A nanobody against a DUF2380 protein from Acidiphilium

The target is a DUF2380 domain-containing protein from Acidiphilium, possibly just one domain of it. The nanobody is modelled against a face of beta strands and the adjoining loops, where hydrophobic side chains lie among polar and charged ones.

Target sequence: MAFCIGPSVALAHQPTAGAKILVEPFDLFDTSIDHRAFVLADQKRWLVDAVTAMRSELADNKKLTVVNGAVTERATASALNSYQHPSACRSCAIDAARSAGAQYVFIGSIHKVSDLIIYMRGELDSVGHSQPLMVKSMEVKADNKTMILRAAATMVSAINRNLLLKNERP

Starting nanobody: QVQLVESGGGLVRPGGSLRLSCAASGSISIEVILGWYRQAPGKQRELVARITSSGYKDYADSVKGRFTISRDNAKNAVYLQMNSLKPEDTAVYYCNALDIDRGGPQYWGQGTQVTVSS

Structure prediction before any mutation:
Amino acid sequence: MAFCIGPSVALAHQPTAGAKILVEPFDLFDTSIDHRAFVLADQKRWLVDAVTAMRSELADNKKLTVVNGAVTERATASALNSYQHPSACRSCAIDAARSAGAQYVFIGSIHKVSDLIIYMRGELDSVGHSQPLMVKSMEVKADNKTMILRAAATMVSAINRNLLLKNERP
Amino acid sequence: QVQLVESGGGLVRPGGSLRLSCAASGSISIEVILGWYRQAPGKQRELVARITSSGYKDYADSVKGRFTISRDNAKNAVYLQMNSLKPEDTAVYYCNALDIDRGGPQYWGQGTQVTVSS
């Protein structure tokens, strides 16, 4: 979106202390044959736990302010009227971040291909840039809470490294 | 755009062997799952075999012990060695790529015919 915006455009090039990040809920793309109701319920719960943990862990980074979950859900829902998931519409996720006053947005998804082939994908975007700052994919070794949370923690580490490099190496 | 090109199909007698190859052209990601599906006339397309970038392999029960999937990550190619072929293996075989790094798009080849007949 090449929208020409007023005086605050001059600040878009410089991350500041307390830069805001919007952390989207994880999307689930399930092409497996596993349709058991309790598995689906467990996965939804674990993904909520994962995004909650990510937001809490990122809040430990004193260079970041994490957008509140309720604000995130409202901004995401407003931006995605025409689409089902933020990971299917990068521009929608960026619009949600912009409306929440955030400079960054993290877009996460789980790709369950089978009971044994599961990936977490994470994308970090900067509002106002056409390319992601980070795209990271990793295998989730088992379909359980522990492994999903470990993958999410790896994504937090990757986010922090990307933002540190950007701040330390102009 | 990824394009998948299959080769190696043909007519073979029961008990024979064929080797299918599929090469991906274009820009393909590191975390991509490559595989083979097949579709017999009047039937739904079914998984035959797939292989992750780390080498984990998954086979349909009907082909275990007879078929072997392998991949060459440097060439972005996937192979299916089919031994002890049966008439029931007759189908169009499709190469598939599931690109996790790009967010899960799937790419399909046009298919190659395998016919197992006397």

Nothing here has been measured; both the structures and the outcomes are computed predictions. Numbering is sequential along each chain and follows no antibody scheme.

At the start, the binder's I33 (CDR1), R50, T52 and Y56 (CDR2), and L98 and I100 (CDR3) cover a largely hydrophobic patch formed by the target's H111, V113, L116, I117 and Y119. Around it, binder E31 rests on target Y119 and S137, binder S54 hydrogen-bonds to target E139, and binder D101 to target R121 and S137. Each mutant is made from the baseline, the best design so far, and compared with it.

Y56R replaces a CDR2 tyrosine that lies against the target loop residues L116 and I117. Following this change, the binder is predicted to bind more tightly, and the mutant becomes the baseline. The arginine still touches I117 and adds a salt bridge to target E139 and a hydrogen bond to the backbone of target K141. Binder E31 and D58 also gain hydrogen bonds, to target Y119 and S114 respectively, so the benefit may be spread across the interface.

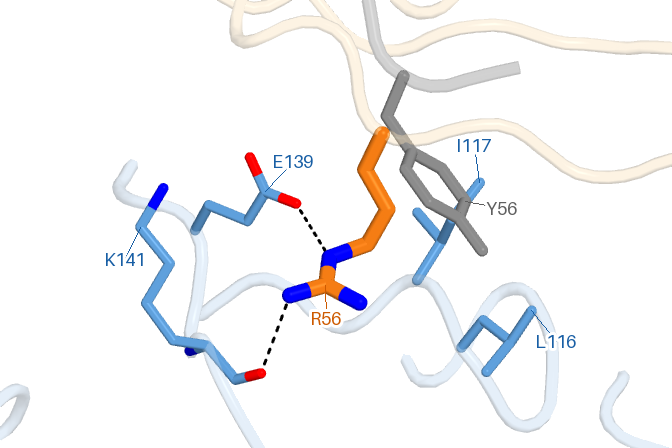
Y56R beside target L116, I117, E139 and K141, with the old side chain gray, the new one orange and target residues blue. Throughout, dashed lines are the polar contacts of just the one model drawn; the description keeps to bonds found in a majority of the models.

I100W changes a CDR3 isoleucine that sits on target H111 and Y119, with a backbone hydrogen bond to target R121. From what the model says, it likely diminishes binding greatly, and it is dropped. The mutant cannot be placed reliably on the target, perhaps because an indole is too bulky to fit against these strands.

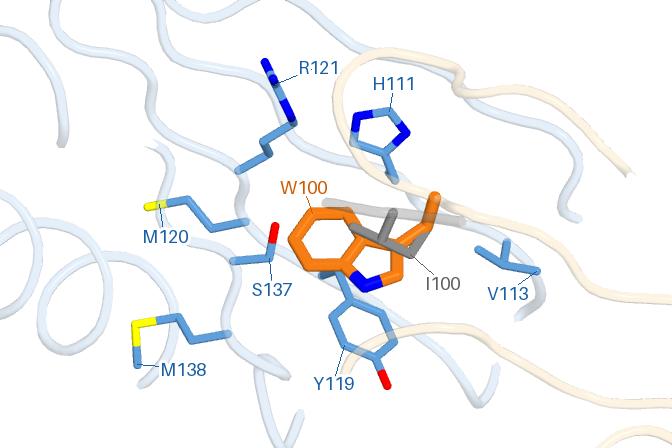
I100W laid onto the earlier design's pose, with target H111, V113, Y119, R121 and S137.

D58M removes a CDR2 aspartate that hydrogen-bonds to target S114 and touches target I117. For predicted binding, the change is essentially inconsequential, so the aspartate stays. Methionine lies against target V113, S114 and I117, and binder L47 and R50 reach the target's I33 and T31. However, binder S54 and R56 lose hydrogen bonds and binder L98 leaves V113, so the gains and losses plausibly cancel.

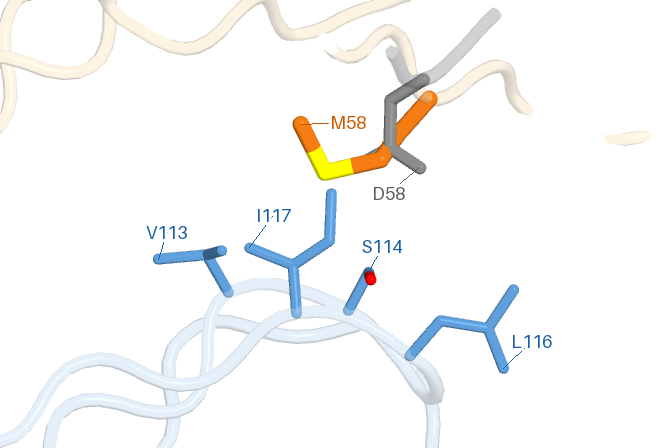
D58M with target V113, S114, L116 and I117.

Consider I100L, which swaps the isoleucine on target H111 and Y119 for its isomer. Relative to the baseline, the computed affinity is sharply lowered, and isoleucine is kept. Leucine makes the same contacts, but binder E31 loses its hydrogen bond to Y119 and its contact with target S137, while binder D101 trades its bond to target R121 for one to the S137 backbone. Moving the branch point may disturb these neighbours, though the contacts hardly explain so large a drop.

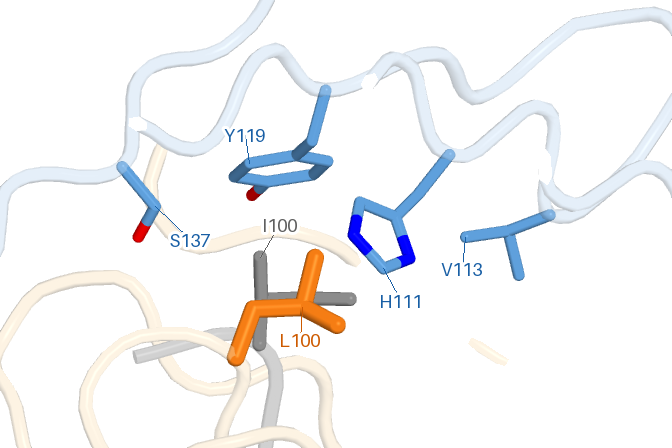
I100L with target H111, V113, Y119 and S137.

I33F puts an aromatic ring in CDR1, where isoleucine meets target V113 and Y119. With this change the binder is expected to bind far less tightly, and the baseline stands. No dependable arrangement of the complex emerges. The rigid ring probably needs more room than this part of the patch allows.

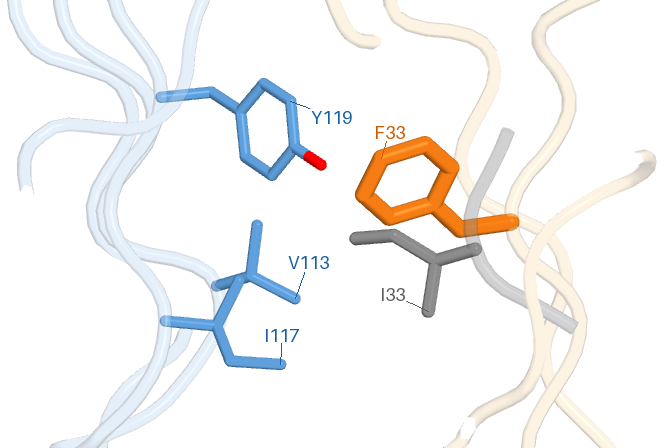
I33F with target V113, I117 and Y119.

I100E puts an acid in place of the isoleucine on target H111 and Y119. The model suggests that this greatly weakens binding, so it is discarded. The pose is too uncertain to read contacts from, but burying a carboxylate would be costly, even with target R121 nearby. Taken with tryptophan and leucine, the result suggests that both the shape and the hydrophobicity of isoleucine matter.

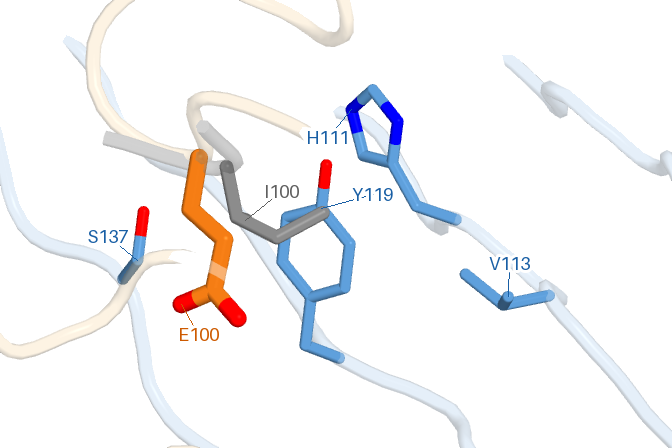
I100E with target H111, V113, Y119 and S137.

D58E lengthens the acid touching target S114 and I117 by a methylene. For binding, this is predicted to be beneficial, and it joins Y56R in the baseline. Glutamate keeps the S114 hydrogen bond and the I117 contact, while binder R56 comes off I117. The longer chain may reach the serine with less strain, but no new contact accounts for the gain.

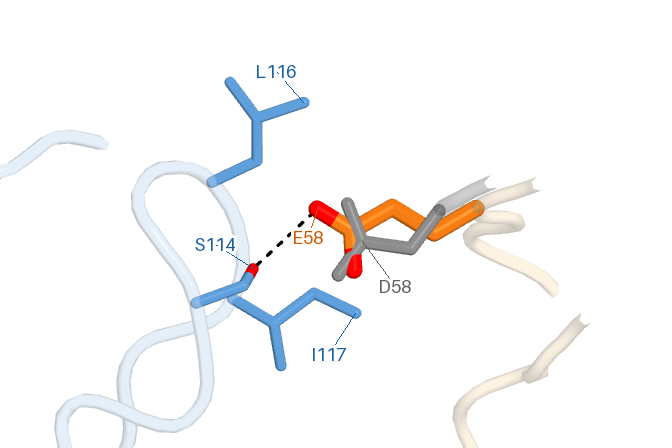
D58E with target S114, L116 and I117.

Take D101Q, at a CDR3 aspartate that hydrogen-bonds to target S137 and, through its backbone, to target R121. The modelled affinity is neither appreciably raised nor lowered, and the change is not kept. Glutamine preserves those bonds and rests against S137, which binder E31 lets go, while binder T52 and S54 gain bonds to target E139 and K141. The negative charge seems dispensable when the hydrogen bonding survives.

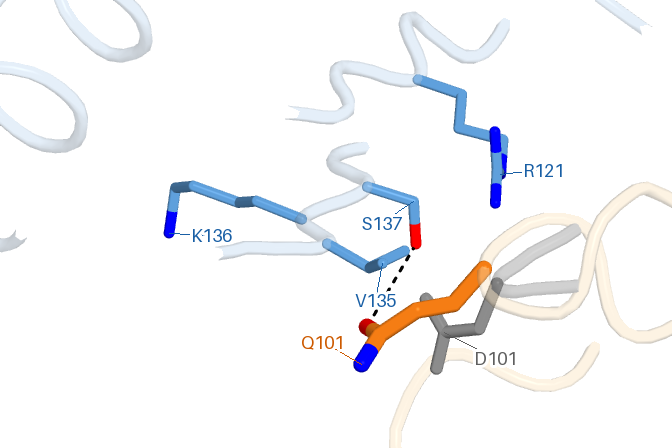
D101Q with target R121, V135, K136 and S137.

R50E reverses the charge of a CDR2 arginine lying across target V113 and I117. After this change the binder is predicted to hold the target much more weakly, so arginine remains. The model finds no convincing way to seat the mutant. Arginine's long aliphatic stem presumably covers these hydrophobic residues, whereas the shorter glutamate would bring its charge up against them.

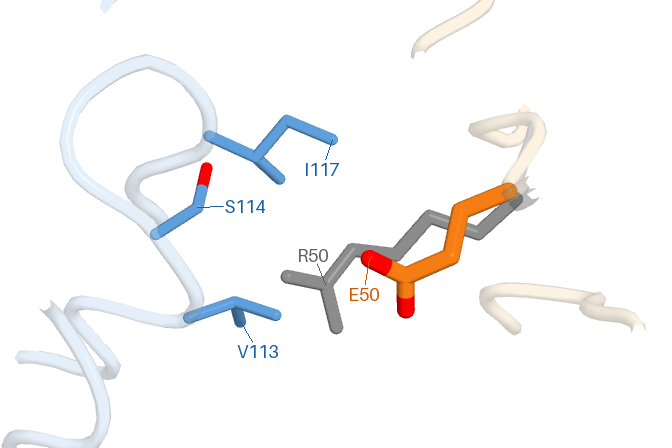
R50E laid onto the earlier design's pose, with target V113, S114 and I117.

G103N adds a side chain to a CDR3 glycine that only grazes target H111 and R121. According to the model, it likely enhances binding, and it is carried forward with Y56R and D58E. Asparagine nestles against target F29 and R121 and hydrogen-bonds to the target's strand residues S109 and H111, as well as to the side chain and backbone of its helical S87. A small amide that both donates and accepts seems well suited to this polar corner, enough to outweigh the loss of binder I100's backbone bond to R121.

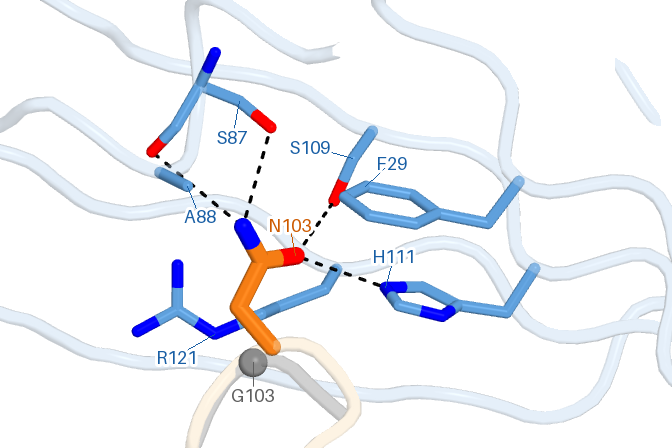
G103N with target F29, S87, A88, S109, H111 and R121.

R102Y changes the neighbouring CDR3 arginine, which has only a glancing contact with target R121. For computed binding, it is very harmful, and the baseline is unchanged. Tyrosine scarcely reaches R121 either. Binder T52 and R56 gain hydrogen bonds, but binder E31, R50 and E58 lose their packing against target S137, V113 and I117 respectively. The local contacts do not explain the result, which may reflect a change in how the loop sits.

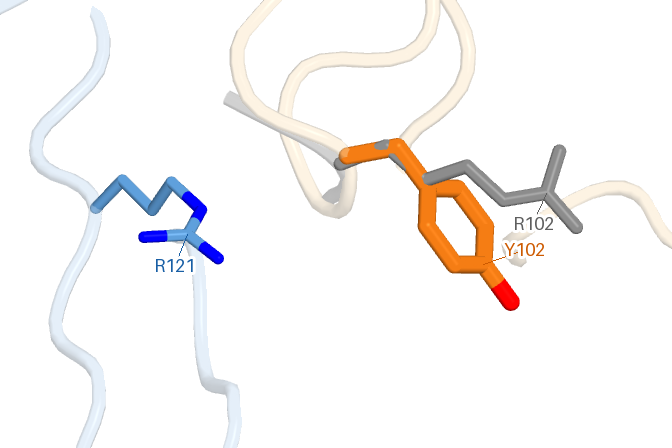
R102Y with target R121.

Consider I33L, a conservative change to the CDR1 isoleucine on target V113 and Y119. Predicted affinity stays about level with the baseline, which keeps its isoleucine. Leucine holds V113 and exchanges Y119 for target I117. Target E139 gains a hydrogen bond from binder T52, but loses its salt bridge to binder R56 and ends up near the like-charged binder E31, while binder R50 leaves V113. A similarly sized aliphatic residue appears to fit, with rearrangements that roughly balance.

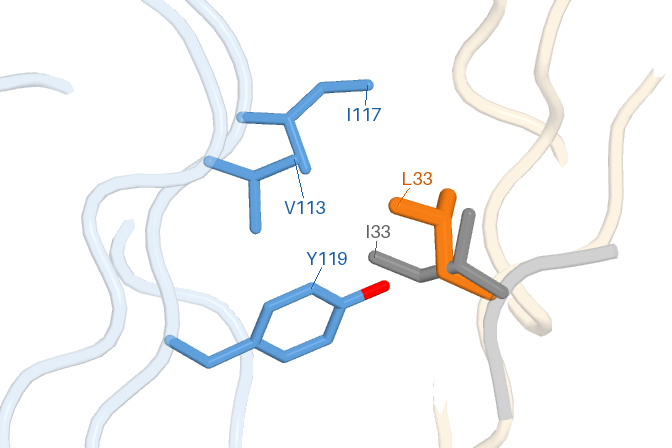
I33L with target V113, I117 and Y119.

R56H replaces the arginine that now pairs with target E139 and hydrogen-bonds to the backbone of target L116. Following this change, the binder is expected to bind about as tightly as the baseline, so it is not adopted. Histidine leans on L116 and hydrogen-bonds to E139, and binder T52 picks up target Y119. These contacts apparently make up for the salt bridge.

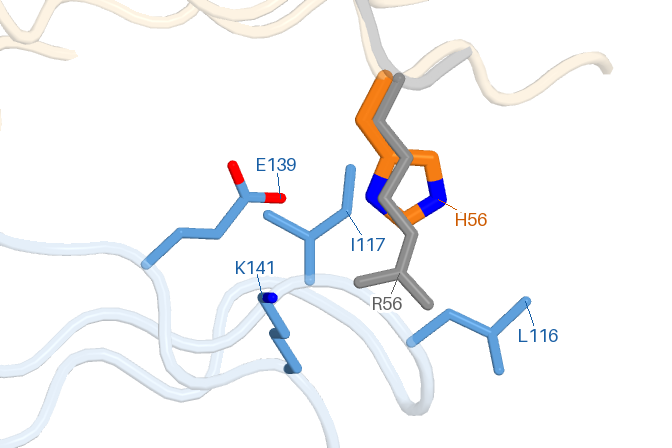
R56H with target L116, I117, E139 and K141.

G104R puts a long, charged side chain on a CDR3 glycine that just brushes target H111. From what the model says, it likely diminishes binding, and glycine stays. Arginine contacts target F29 and H111 and hydrogen-bonds to the latter, and CDR2 gains hydrogen bonds too. Yet binder N103 loses F29, and binder R50 and E58 lose target V113 and I117. The arginine may crowd out existing packing, or the loop may need glycine's flexibility.

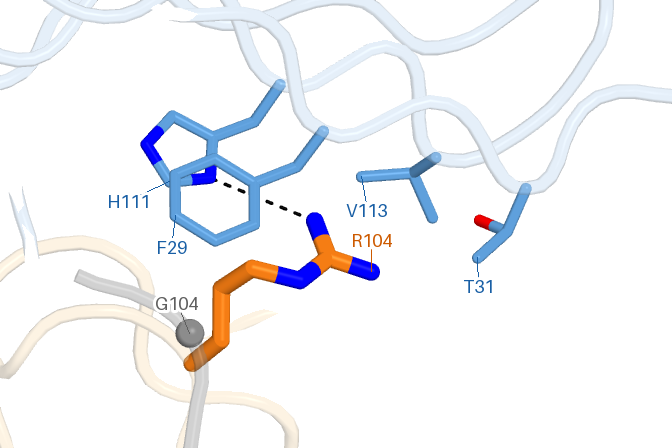
G104R with target F29, T31, H111 and V113.

R56Y restores the original tyrosine in place of the arginine bonded to target E139 and the L116 backbone. For predicted binding, this makes little difference, and the baseline keeps arginine. Tyrosine again lies on target L116 and I117. Since arginine is favored in the starting design, its advantage seems to depend on context and to fade once binder E58 and N103 are present.

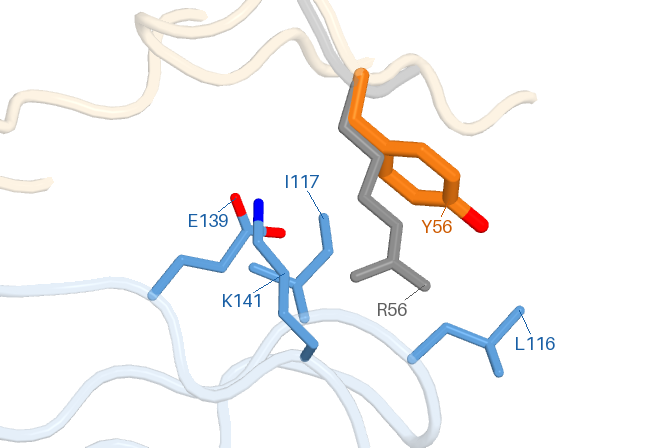
R56Y with target L116, I117, E139 and K141.

The best design combines Y56R, D58E and G103N. Its interface is modelled with confidence, and it is predicted to bind far better than the starting nanobody.

Final nanobody: QVQLVESGGGLVRPGGSLRLSCAASGSISIEVILGWYRQAPGKQRELVARITSSGRKEYADSVKGRFTISRDNAKNAVYLQMNSLKPEDTAVYYCNALDIDRNGPQYWGQGTQVTVSS

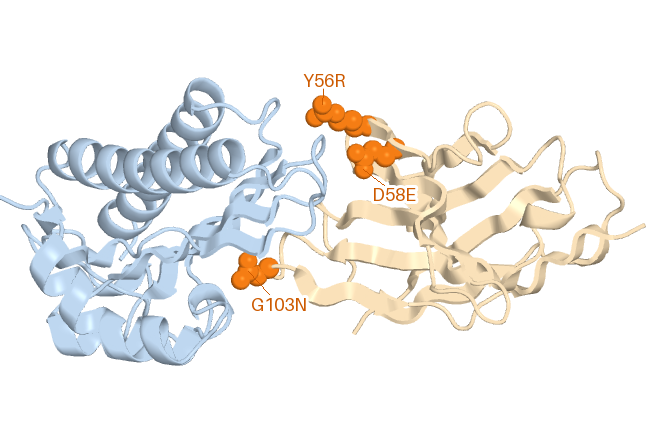
The whole final complex, with the target pale blue, the binder pale orange and the side chains from Y56R, D58E and G103N as orange spheres.

The predictions favor a binder that covers the target's H111, V113, I117 and Y119 with closely fitting side chains. On the binder, that means isoleucine at 100, isoleucine or leucine at 33, and the long arginine at 50. Around this core they favor polar partners: asparagine at 103 for target S87, S109 and H111, glutamate at 58 for target S114, and aspartate or glutamine at 101 for target R121 and S137. With the rest in place, binder position 56 accepts arginine, histidine or tyrosine. The predictions argue against aromatics at binder 33 or 100, acids at 50 or 100, and even leucine at 100. They also favor leaving binder R102 and G104 alone, since tyrosine at the first and arginine at the second are costly despite how little the original residues touch the target.